Engineer: Which surface of the target, a putative pterin-4-alpha-carbinolamine dehydratase from Actinomycetes, does this antibody Fv cover?

Target: MAESRTPLDDGTIQTRLDELPDWHGDRSGITRVVELPSFPEAIAVVDAVAQVAEEMDHHPDIDIRWRTLTFHNVTYTENAVTALDLELARRIDDVVARHSG

Starting Fv: VH: DVQLQESGPSLVKPSQTLSLTCSVTGDSVTRDIWSWIRKFPGNRLEYMGFVGDDDYTEYNPSLKSRISITRDTSKNQYYLDLNSVTTEDTATYYCANDQDGYWGQGTLVTVSA VL: DIVLTQSPATLSVTPGNSVSLSCRASQSVRHYLHWYQQKSHESPRLLIKYTYLRVSGIPSRFSGSGSGTDFTLSINSVETEDFGMYFCQQSDLAPFTFGGGTKLEIK

Predicted structure:
Amino acid sequence: MAESRTPLDDGTIQTRLDELPDWHGDRSGITRVVELPSFPEAIAVVDAVAQVAEEMDHHPDIDIRWRTLTFHNVTYTENAVTALDLELARRIDDVVARHSG
Amino acid sequence: DVQLQESGPSLVKPSQTLSLTCSVTGDSVTRDIWSWIRKFPGNRLEYMGFVGDDDYTEYNPSLKSRISITRDTSKNQYYLDLNSVTTEDTATYYCANDQDGYWGQGTLVTVSA
Amino acid sequence: DIVLTQSPATLSVTPGNSVSLSCRASQSVRHYLHWYQQKSHESPRLLIKYTYLRVSGIPSRFSGSGSGTDFTLSINSVETEDFGMYFCQQSDLAPFTFGGGTKLEIK
Repeated sequence: MAESRTPLDDGTIQTRLDELPDWHGDRSGITRVVELPSFPEAIAVVDAVAQVAEEMDHHPDIDIRWRTLTFHNVTYTENAVTALDLELARRIDDVVARHSG
Repeated sequence: DVQLQESGPSLVKPSQTLSLTCSVTGDSVTRDIWSWIRKFPGNRLEYMGFVGDDDYTEYNPSLKSRISITRDTSKNQYYLDLNSVTTEDTATYYCANDQDGYWGQGTLVTVSA
Repeated sequence: DIVLTQSPATLSVTPGNSVSLSCRASQSVRHYLHWYQQKSHESPRLLIKYTYLRVSGIPSRFSGSGSGTDFTLSINSVETEDFGMYFCQQSDLAPFTFGGGTKLEIK
């Protein structure tokens, strides 16, 4: 089944975030901050997340400050968090886990 | 383990230059951001500035005409020079690595005639 | 310069109770807001960086929340070693600035 692009309500989002403890936010967007051991490792994570985003045709905002990454997920066409944003968050968590050891 | 240690004079006369050294062990000053922060009497903290990659510096505008932060990668040290000090520069001076939150023990510098 | 206003200036609490410390920025600092603890005769100790990220070795009773201009440090079940000064600091826009601090003391 294709992921829905329908805006989720705050109650649904908070329930889903209980399963994504490193992600924070509400209907306006969800955010994870992660720090990698080095700048090259941070860039490797960005590259891996880029592959995920292209596969999903759904992309996060990425902020890189030295070896600290910020991922921000929202569906801009809906100006709201959707199921795609939550699935992207899950996929980003998998990438981070592989690079955190 | 990363350790930072400030060294320099504890007493400086007005109009002189305050020069401090931060010695770093357990990490290299060639990467990340290395900063100077001071704490005035009364618990007010002021971020003075930093040095980072390729000797890029950023200084608090209130100090920009008087401050210089430099590093010596061969000694794994970085430095604070604060020109033309007044009694208002009396503070505890800390060196710090912002990314990991490591601070030195701090050194009290008193500016008085 | 971005002004960070911390409240209350002093917070008295009985060990075992929970508290929240406030930091308000004069303009948005997005998520670039950090929390430090400083006990008497010690250097500041970084607790939380980037609003949410607890530094390694910091007990889980410390947590951060907020965004934009309003930020909170929460301490669940305060312990006797938690008393001291707490500062927020922003790194979104130079010059980076600190708040005036909140003193956490035993009631």

Analyst: It covers a patch of strands carrying H24, T31, V33, E35, D63, R65, T68 and T70, plus a loop bearing W66 and R67. I call antibody residues heavy or light, numbered sequentially along each chain; all others are the target's. Every structure and every gain, loss or tie here is computed, not measured.

Engineer: Is binding impaired by light Y52W?

Analyst: Not at all; it's predicted to improve. In CDR-L2, tyrosine packs against H24, while tryptophan also reaches T31 and V33, and light H31 gains contact with V33. The broader ring probably covers more of the strands. This mutant becomes the current lead.

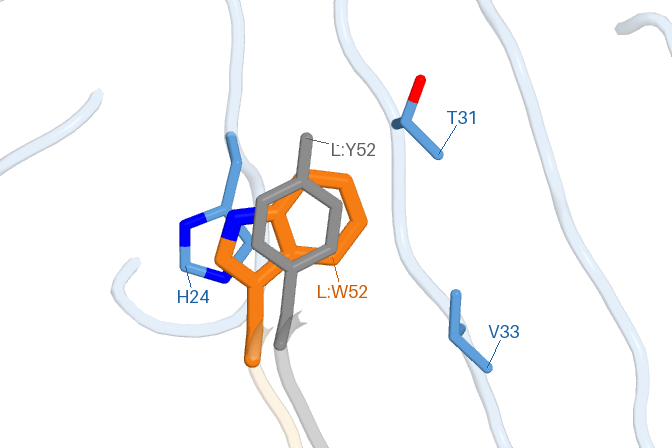
Light Y52W beside target H24, T31 and V33, with the old side chain gray, the new one orange and target residues blue. The close-ups each come from a single predicted structure, whose polar contacts are dashed; the text counts only contacts that most of the models share.

Engineer: Evaluate heavy D32N: better binder, worse binder, or equivalent?

Analyst: Equivalent, as predicted. In the current lead, this CDR-H1 aspartate only grazes R67, and asparagine rests against W66 instead, apparently an even trade. The mutation isn't kept.

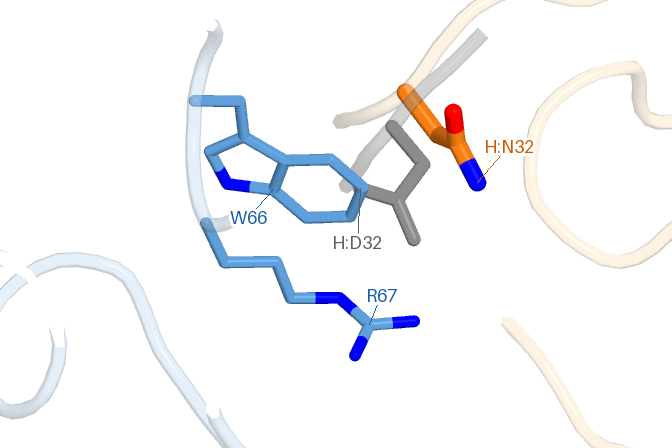
Heavy D32N with target W66 and R67.

Engineer: Would ordering heavy Q99R with light H31W give me a better binder?

Analyst: No, a worse one is expected. In CDR-H3, glutamine's hydrogen bonds to E35 and T68 give way to an arginine beside the equally positive R67, and heavy D100 loses its salt bridge to R67. In CDR-L1, tryptophan adds T31 contact but drops histidine's hydrogen bond to T70. Either mutation could be responsible.

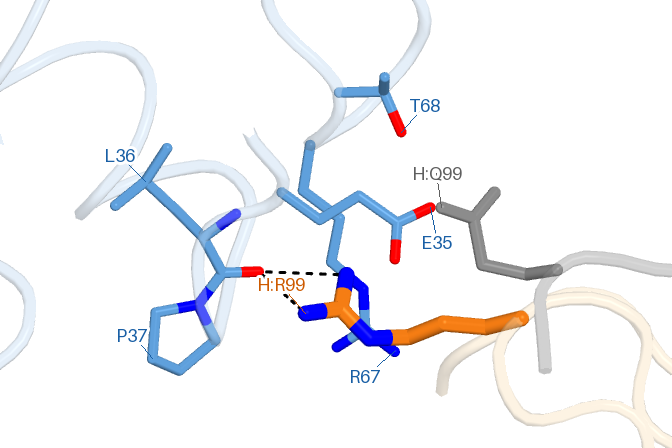
Heavy Q99R with target E35, L36, P37, R67 and T68.

Engineer: Following light W52R and light D92M, how does binding compare with the current lead?

Analyst: It's predicted to be far worse. Arginine keeps only H24 of tryptophan's partners, and light H31 and light L53 lose V33. In CDR-L3, methionine makes a backbone hydrogen bond to R65, which aspartate hardly reaches. Lost packing is the likelier cause.

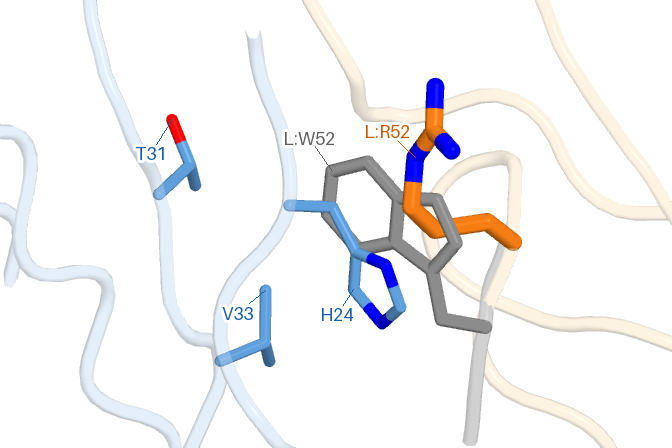
Light W52R with target H24, T31 and V33.

Engineer: Say what light Y32L with light W52P does to the interaction.

Analyst: The prediction is a far looser interaction, with no reliable pose. The pair removes a CDR-L1 tyrosine that hydrogen-bonds to D63 and lies against R65, along with the tryptophan covering H24, T31 and V33. Losing both rings may leave too little to seat the light chain.

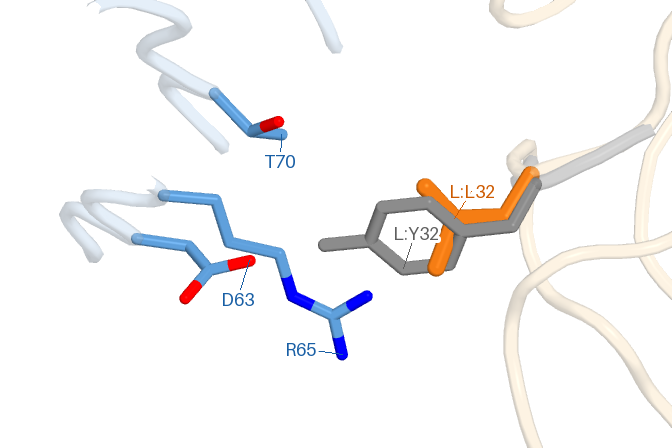
Light Y32L laid onto the earlier design's pose, with target D63, R65 and T70.

Engineer: Claim: heavy D32N with light R30I binds about as well as the current lead. True or false?

Analyst: False; it's predicted to bind better. Asparagine again meets W66, and isoleucine, just brushing R65, replaces a CDR-L1 arginine close to that positive residue. Light Y50 gains a hydrogen bond to T68 as heavy Q99 loses one. Since heavy D32N alone is neutral, relief of repulsion probably explains the gain. Both carry forward.

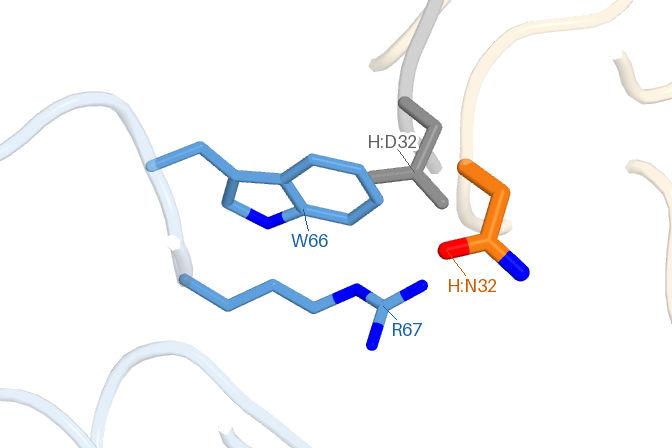
Heavy D32N with target W66 and R67.

Engineer: Is binding impaired by heavy G52M with light L53I?

Analyst: No, modelled binding is enhanced. The CDR-H2 glycine has no lasting contact, whereas methionine lies against W66, a good match for a flexible nonpolar chain. Isoleucine keeps leucine's contact with V33. New hydrogen bonds join heavy N32 to R67 and light Y50 to E35. The credit can't be divided, and both mutations enter the current lead.

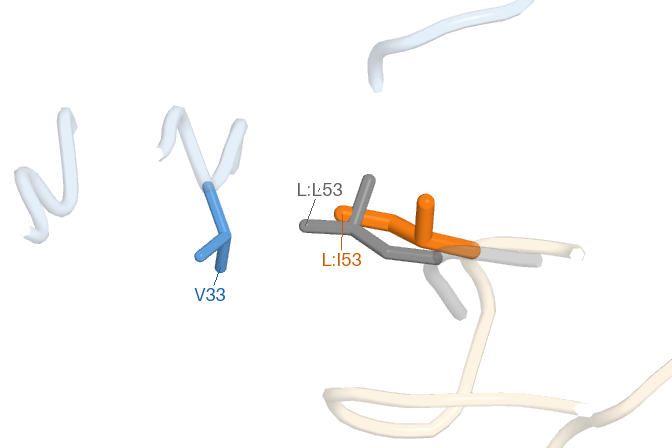
Light L53I with target V33.

Engineer: Evaluate light Y50D with light S91L: better, worse, or equivalent?

Analyst: Far worse by prediction, and no dependable pose emerges. The CDR-L2 tyrosine packs against V33 and T68 and hydrogen-bonds to E35 and T68; aspartate would remove the ring and put negative charge near E35. The CDR-L3 serine scarcely meets R65, and leucine's effect there is unknown.

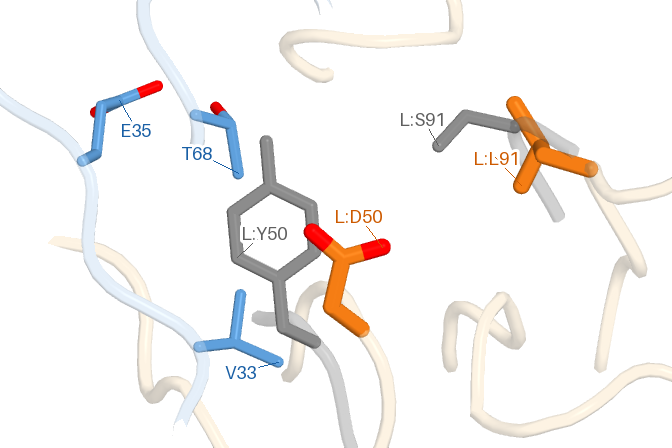
Light Y50D and light S91L, with target V33, E35 and T68.

Engineer: Would ordering heavy G101D with light Y32W give me a better binder?

Analyst: Yes, a better one is expected. Tryptophan gives up tyrosine's hydrogen bond, by now to R65, but packs against both R65 and T68. Broad rings suit arginine's flat charged group. Heavy position 101 in CDR-H3 has no steady contact either way, though an indirect effect remains possible. This mutant is the new current lead.

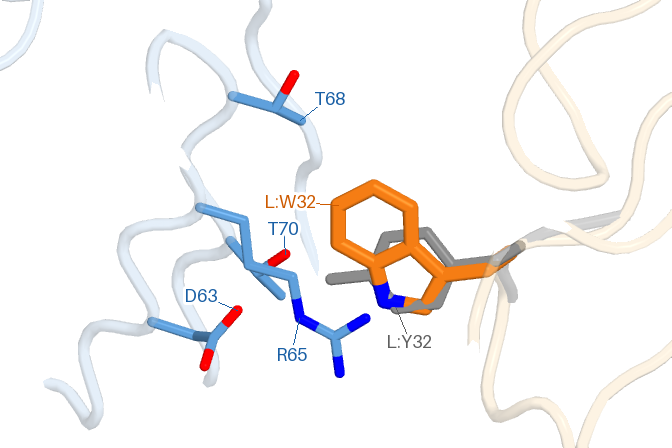
Light Y32W with target D63, R65, T68 and T70.

Engineer: Following heavy D53G and light Y50W, how does binding compare?

Analyst: It's computed to be far worse. Tryptophan retains packing against V33, E35 and T68 but loses both of tyrosine's hydrogen bonds, and light I53 loses V33. Glycine removes only a marginal CDR-H2 contact with W66, so I suspect the missing hydroxyl.

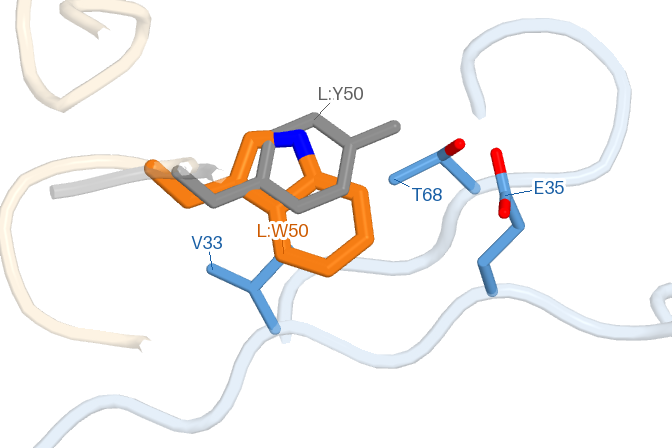
Light Y50W with target V33, E35 and T68.

Engineer: Say what heavy N32G with light H31P does to the interaction.

Analyst: It loosens the modelled interaction. Glycine forfeits the hydrogen bond to R67 and only skims W66, which heavy M52 loses. Proline still sits against V33 and T70 but cannot replace histidine's hydrogen bond. Both changes may contribute.

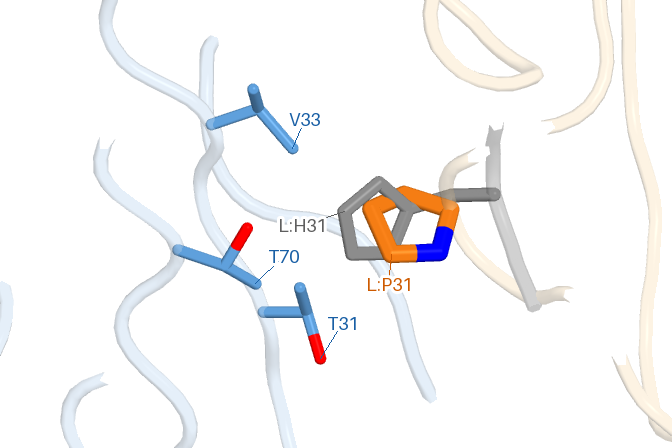
Light H31P with target T31, V33 and T70.

Engineer: Claim: light W32F with light W52G binds about as well as the current lead. True or false?

Analyst: False; predicted binding is far worse, without a trustworthy pose. The ring against R65 and T68 shrinks, and the one against H24 and T31 disappears, presumably removing too much packing at once.

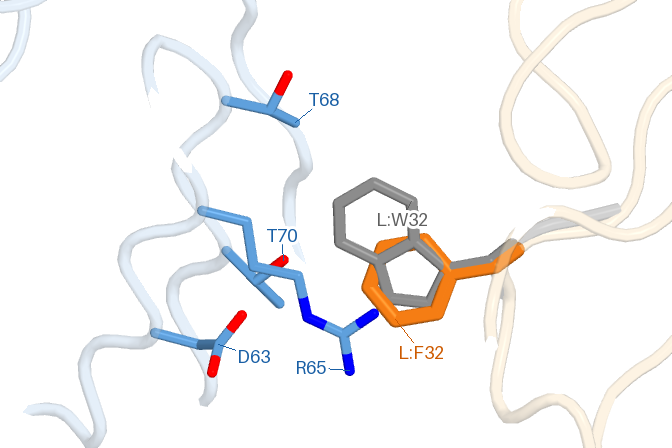
Light W32F laid onto the earlier design's pose, with target D63, R65, T68 and T70.

Engineer: Is binding impaired by light H31F?

Analyst: Yes, severely, in the prediction. Phenylalanine keeps V33 and T70 and adds T31, but cannot hydrogen-bond to T70. Heavy N32 also loses its bond to R67. This lone mutation suggests that extra packing can't replace histidine's polar ring.

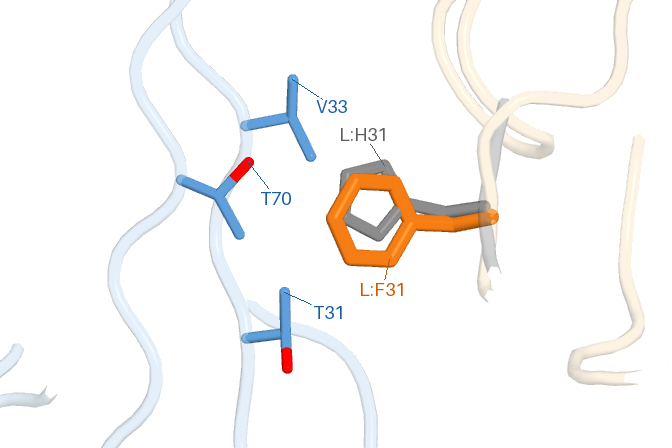
Light H31F with target T31, V33 and T70.

Engineer: Evaluate heavy D98L with light I53K: better, worse, or equivalent?

Analyst: Worse, as modelled. Lysine abandons isoleucine's contact with V33, a nonpolar partner ill suited to a charge. Heavy position 98 in CDR-H3 stays clear of the target. Heavy Q99 regains its bond to T68, but heavy N32 loses its bond to R67 and heavy M52 leaves W66, so the cause may extend beyond the lysine.

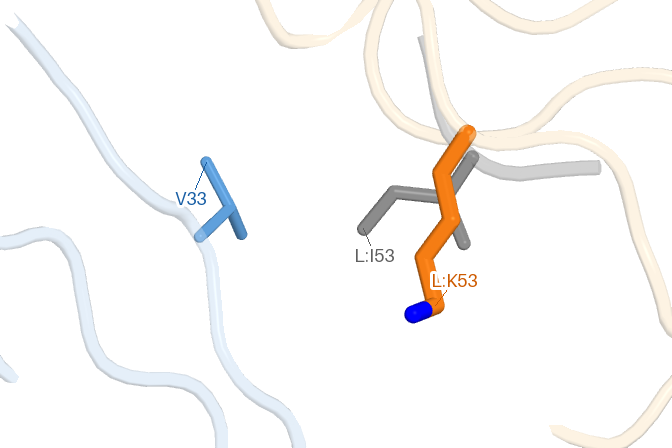
Light I53K with target V33.

Engineer: Would ordering heavy N32K with light Y50H give me a better binder?

Analyst: No, expect a far worse one. Lysine loses the bond to R67, which shares its charge, and only grazes W66; heavy M52 loses W66 too. Histidine keeps packing against V33 and T68 but makes neither of tyrosine's hydrogen bonds, perhaps because it is shorter.

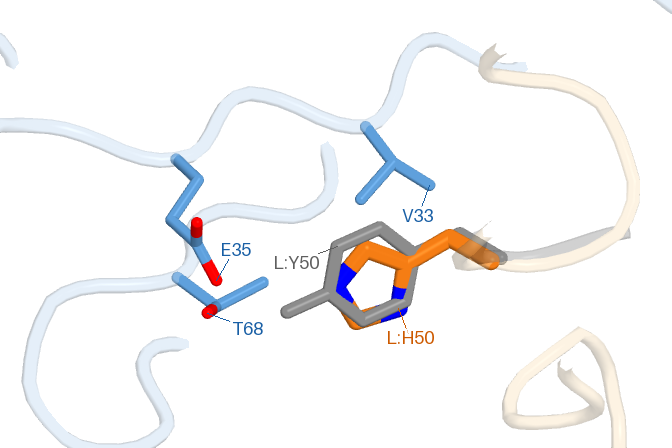
Light Y50H with target V33, E35 and T68.

Engineer: Following light H31K, how does binding compare?

Analyst: It's predicted to be far worse, with no credible pose. A flexible, charged lysine probably can't reproduce histidine's combination of packing against V33 and T70 and hydrogen bonding to T70.

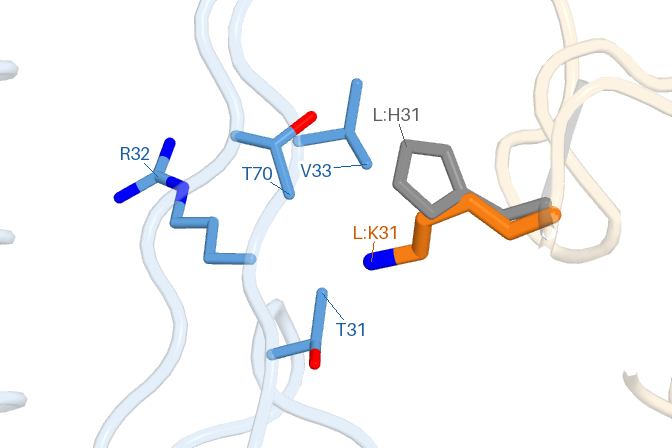
Light H31K laid onto the earlier design's pose, with target T31, R32, V33 and T70.

Engineer: Say what heavy N32Y with light Y50L does to the interaction.

Analyst: It loosens the predicted interaction. The new tyrosine trades the R67 bond for packing against W66, which heavy M52 loses. Leucine keeps only V33, shedding E35 and T68. Light W52 regains V33, apparently too little to offset the lost hydrogen bonds.

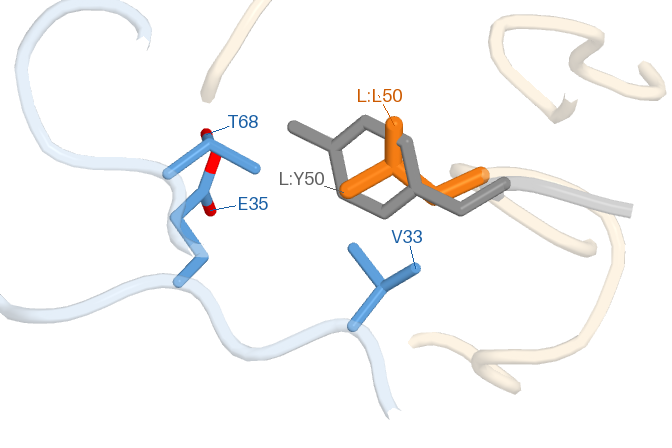
Light Y50L with target V33, E35 and T68.

Engineer: Claim: light I30T with light W32F binds about as well as the current lead. True or false?

Analyst: False; computed binding is far worse. Threonine loses isoleucine's faint contact with R65, and phenylalanine keeps R65 but no longer reaches T68. The smaller ring may matter, though these modest changes don't fully explain so large a drop.

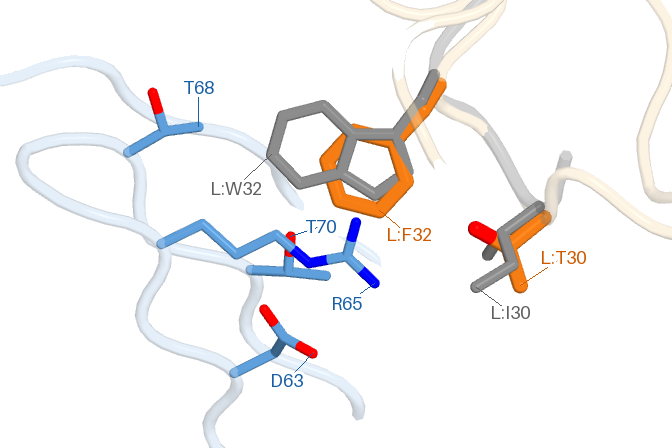
Light W32F and light I30T, with target D63, R65, T68 and T70.

Engineer: Which design comes out best, and what does this target want?

Analyst: The current lead, with heavy D32N, G52M and G101D and light R30I, Y32W, Y52W and L53I. It's predicted to bind far better than the start, with a confidently modelled interface.

Final Fv: VH: DVQLQESGPSLVKPSQTLSLTCSVTGDSVTRNIWSWIRKFPGNRLEYMGFVMDDDYTEYNPSLKSRISITRDTSKNQYYLDLNSVTTEDTATYYCANDQDDYWGQGTLVTVSA VL: DIVLTQSPATLSVTPGNSVSLSCRASQSVIHWLHWYQQKSHESPRLLIKYTWIRVSGIPSRFSGSGSGTDFTLSINSVETEDFGMYFCQQSDLAPFTFGGGTKLEIK

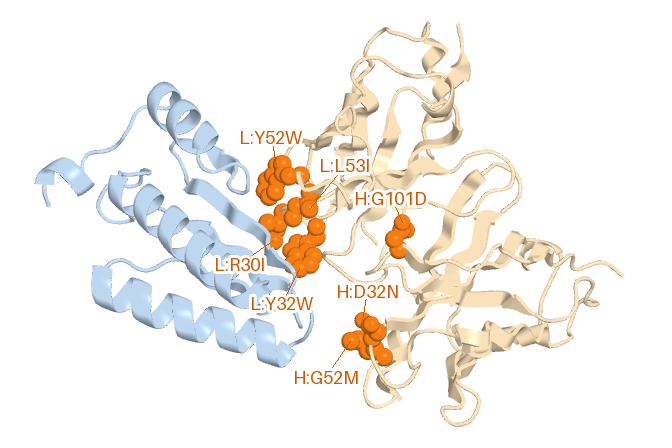
The final complex, with the target pale blue, the binder pale orange and side chains that differ from the start as orange spheres.

The predictions favor broad rings over the strands: light W52 against H24 and T31, and light W32 against R65 and T68. They favor nonpolar side chains at light 53 beside V33 and at heavy 52, which joins heavy I33 against W66.

They also favor keeping the hydrogen bonds from light H31 to T70, light Y50 to E35 and T68, heavy Q99 to E35, and heavy N32 to R67. Salt bridges link light K49 to E35, light D92 to R65, and heavy D100 to R67.

They disfavor positive charge near R65 or R67, shrinking either tryptophan, and replacing light H31 or light Y50, even with another ring. Most of these preferences come from paired mutations, so individual contributions remain inferences.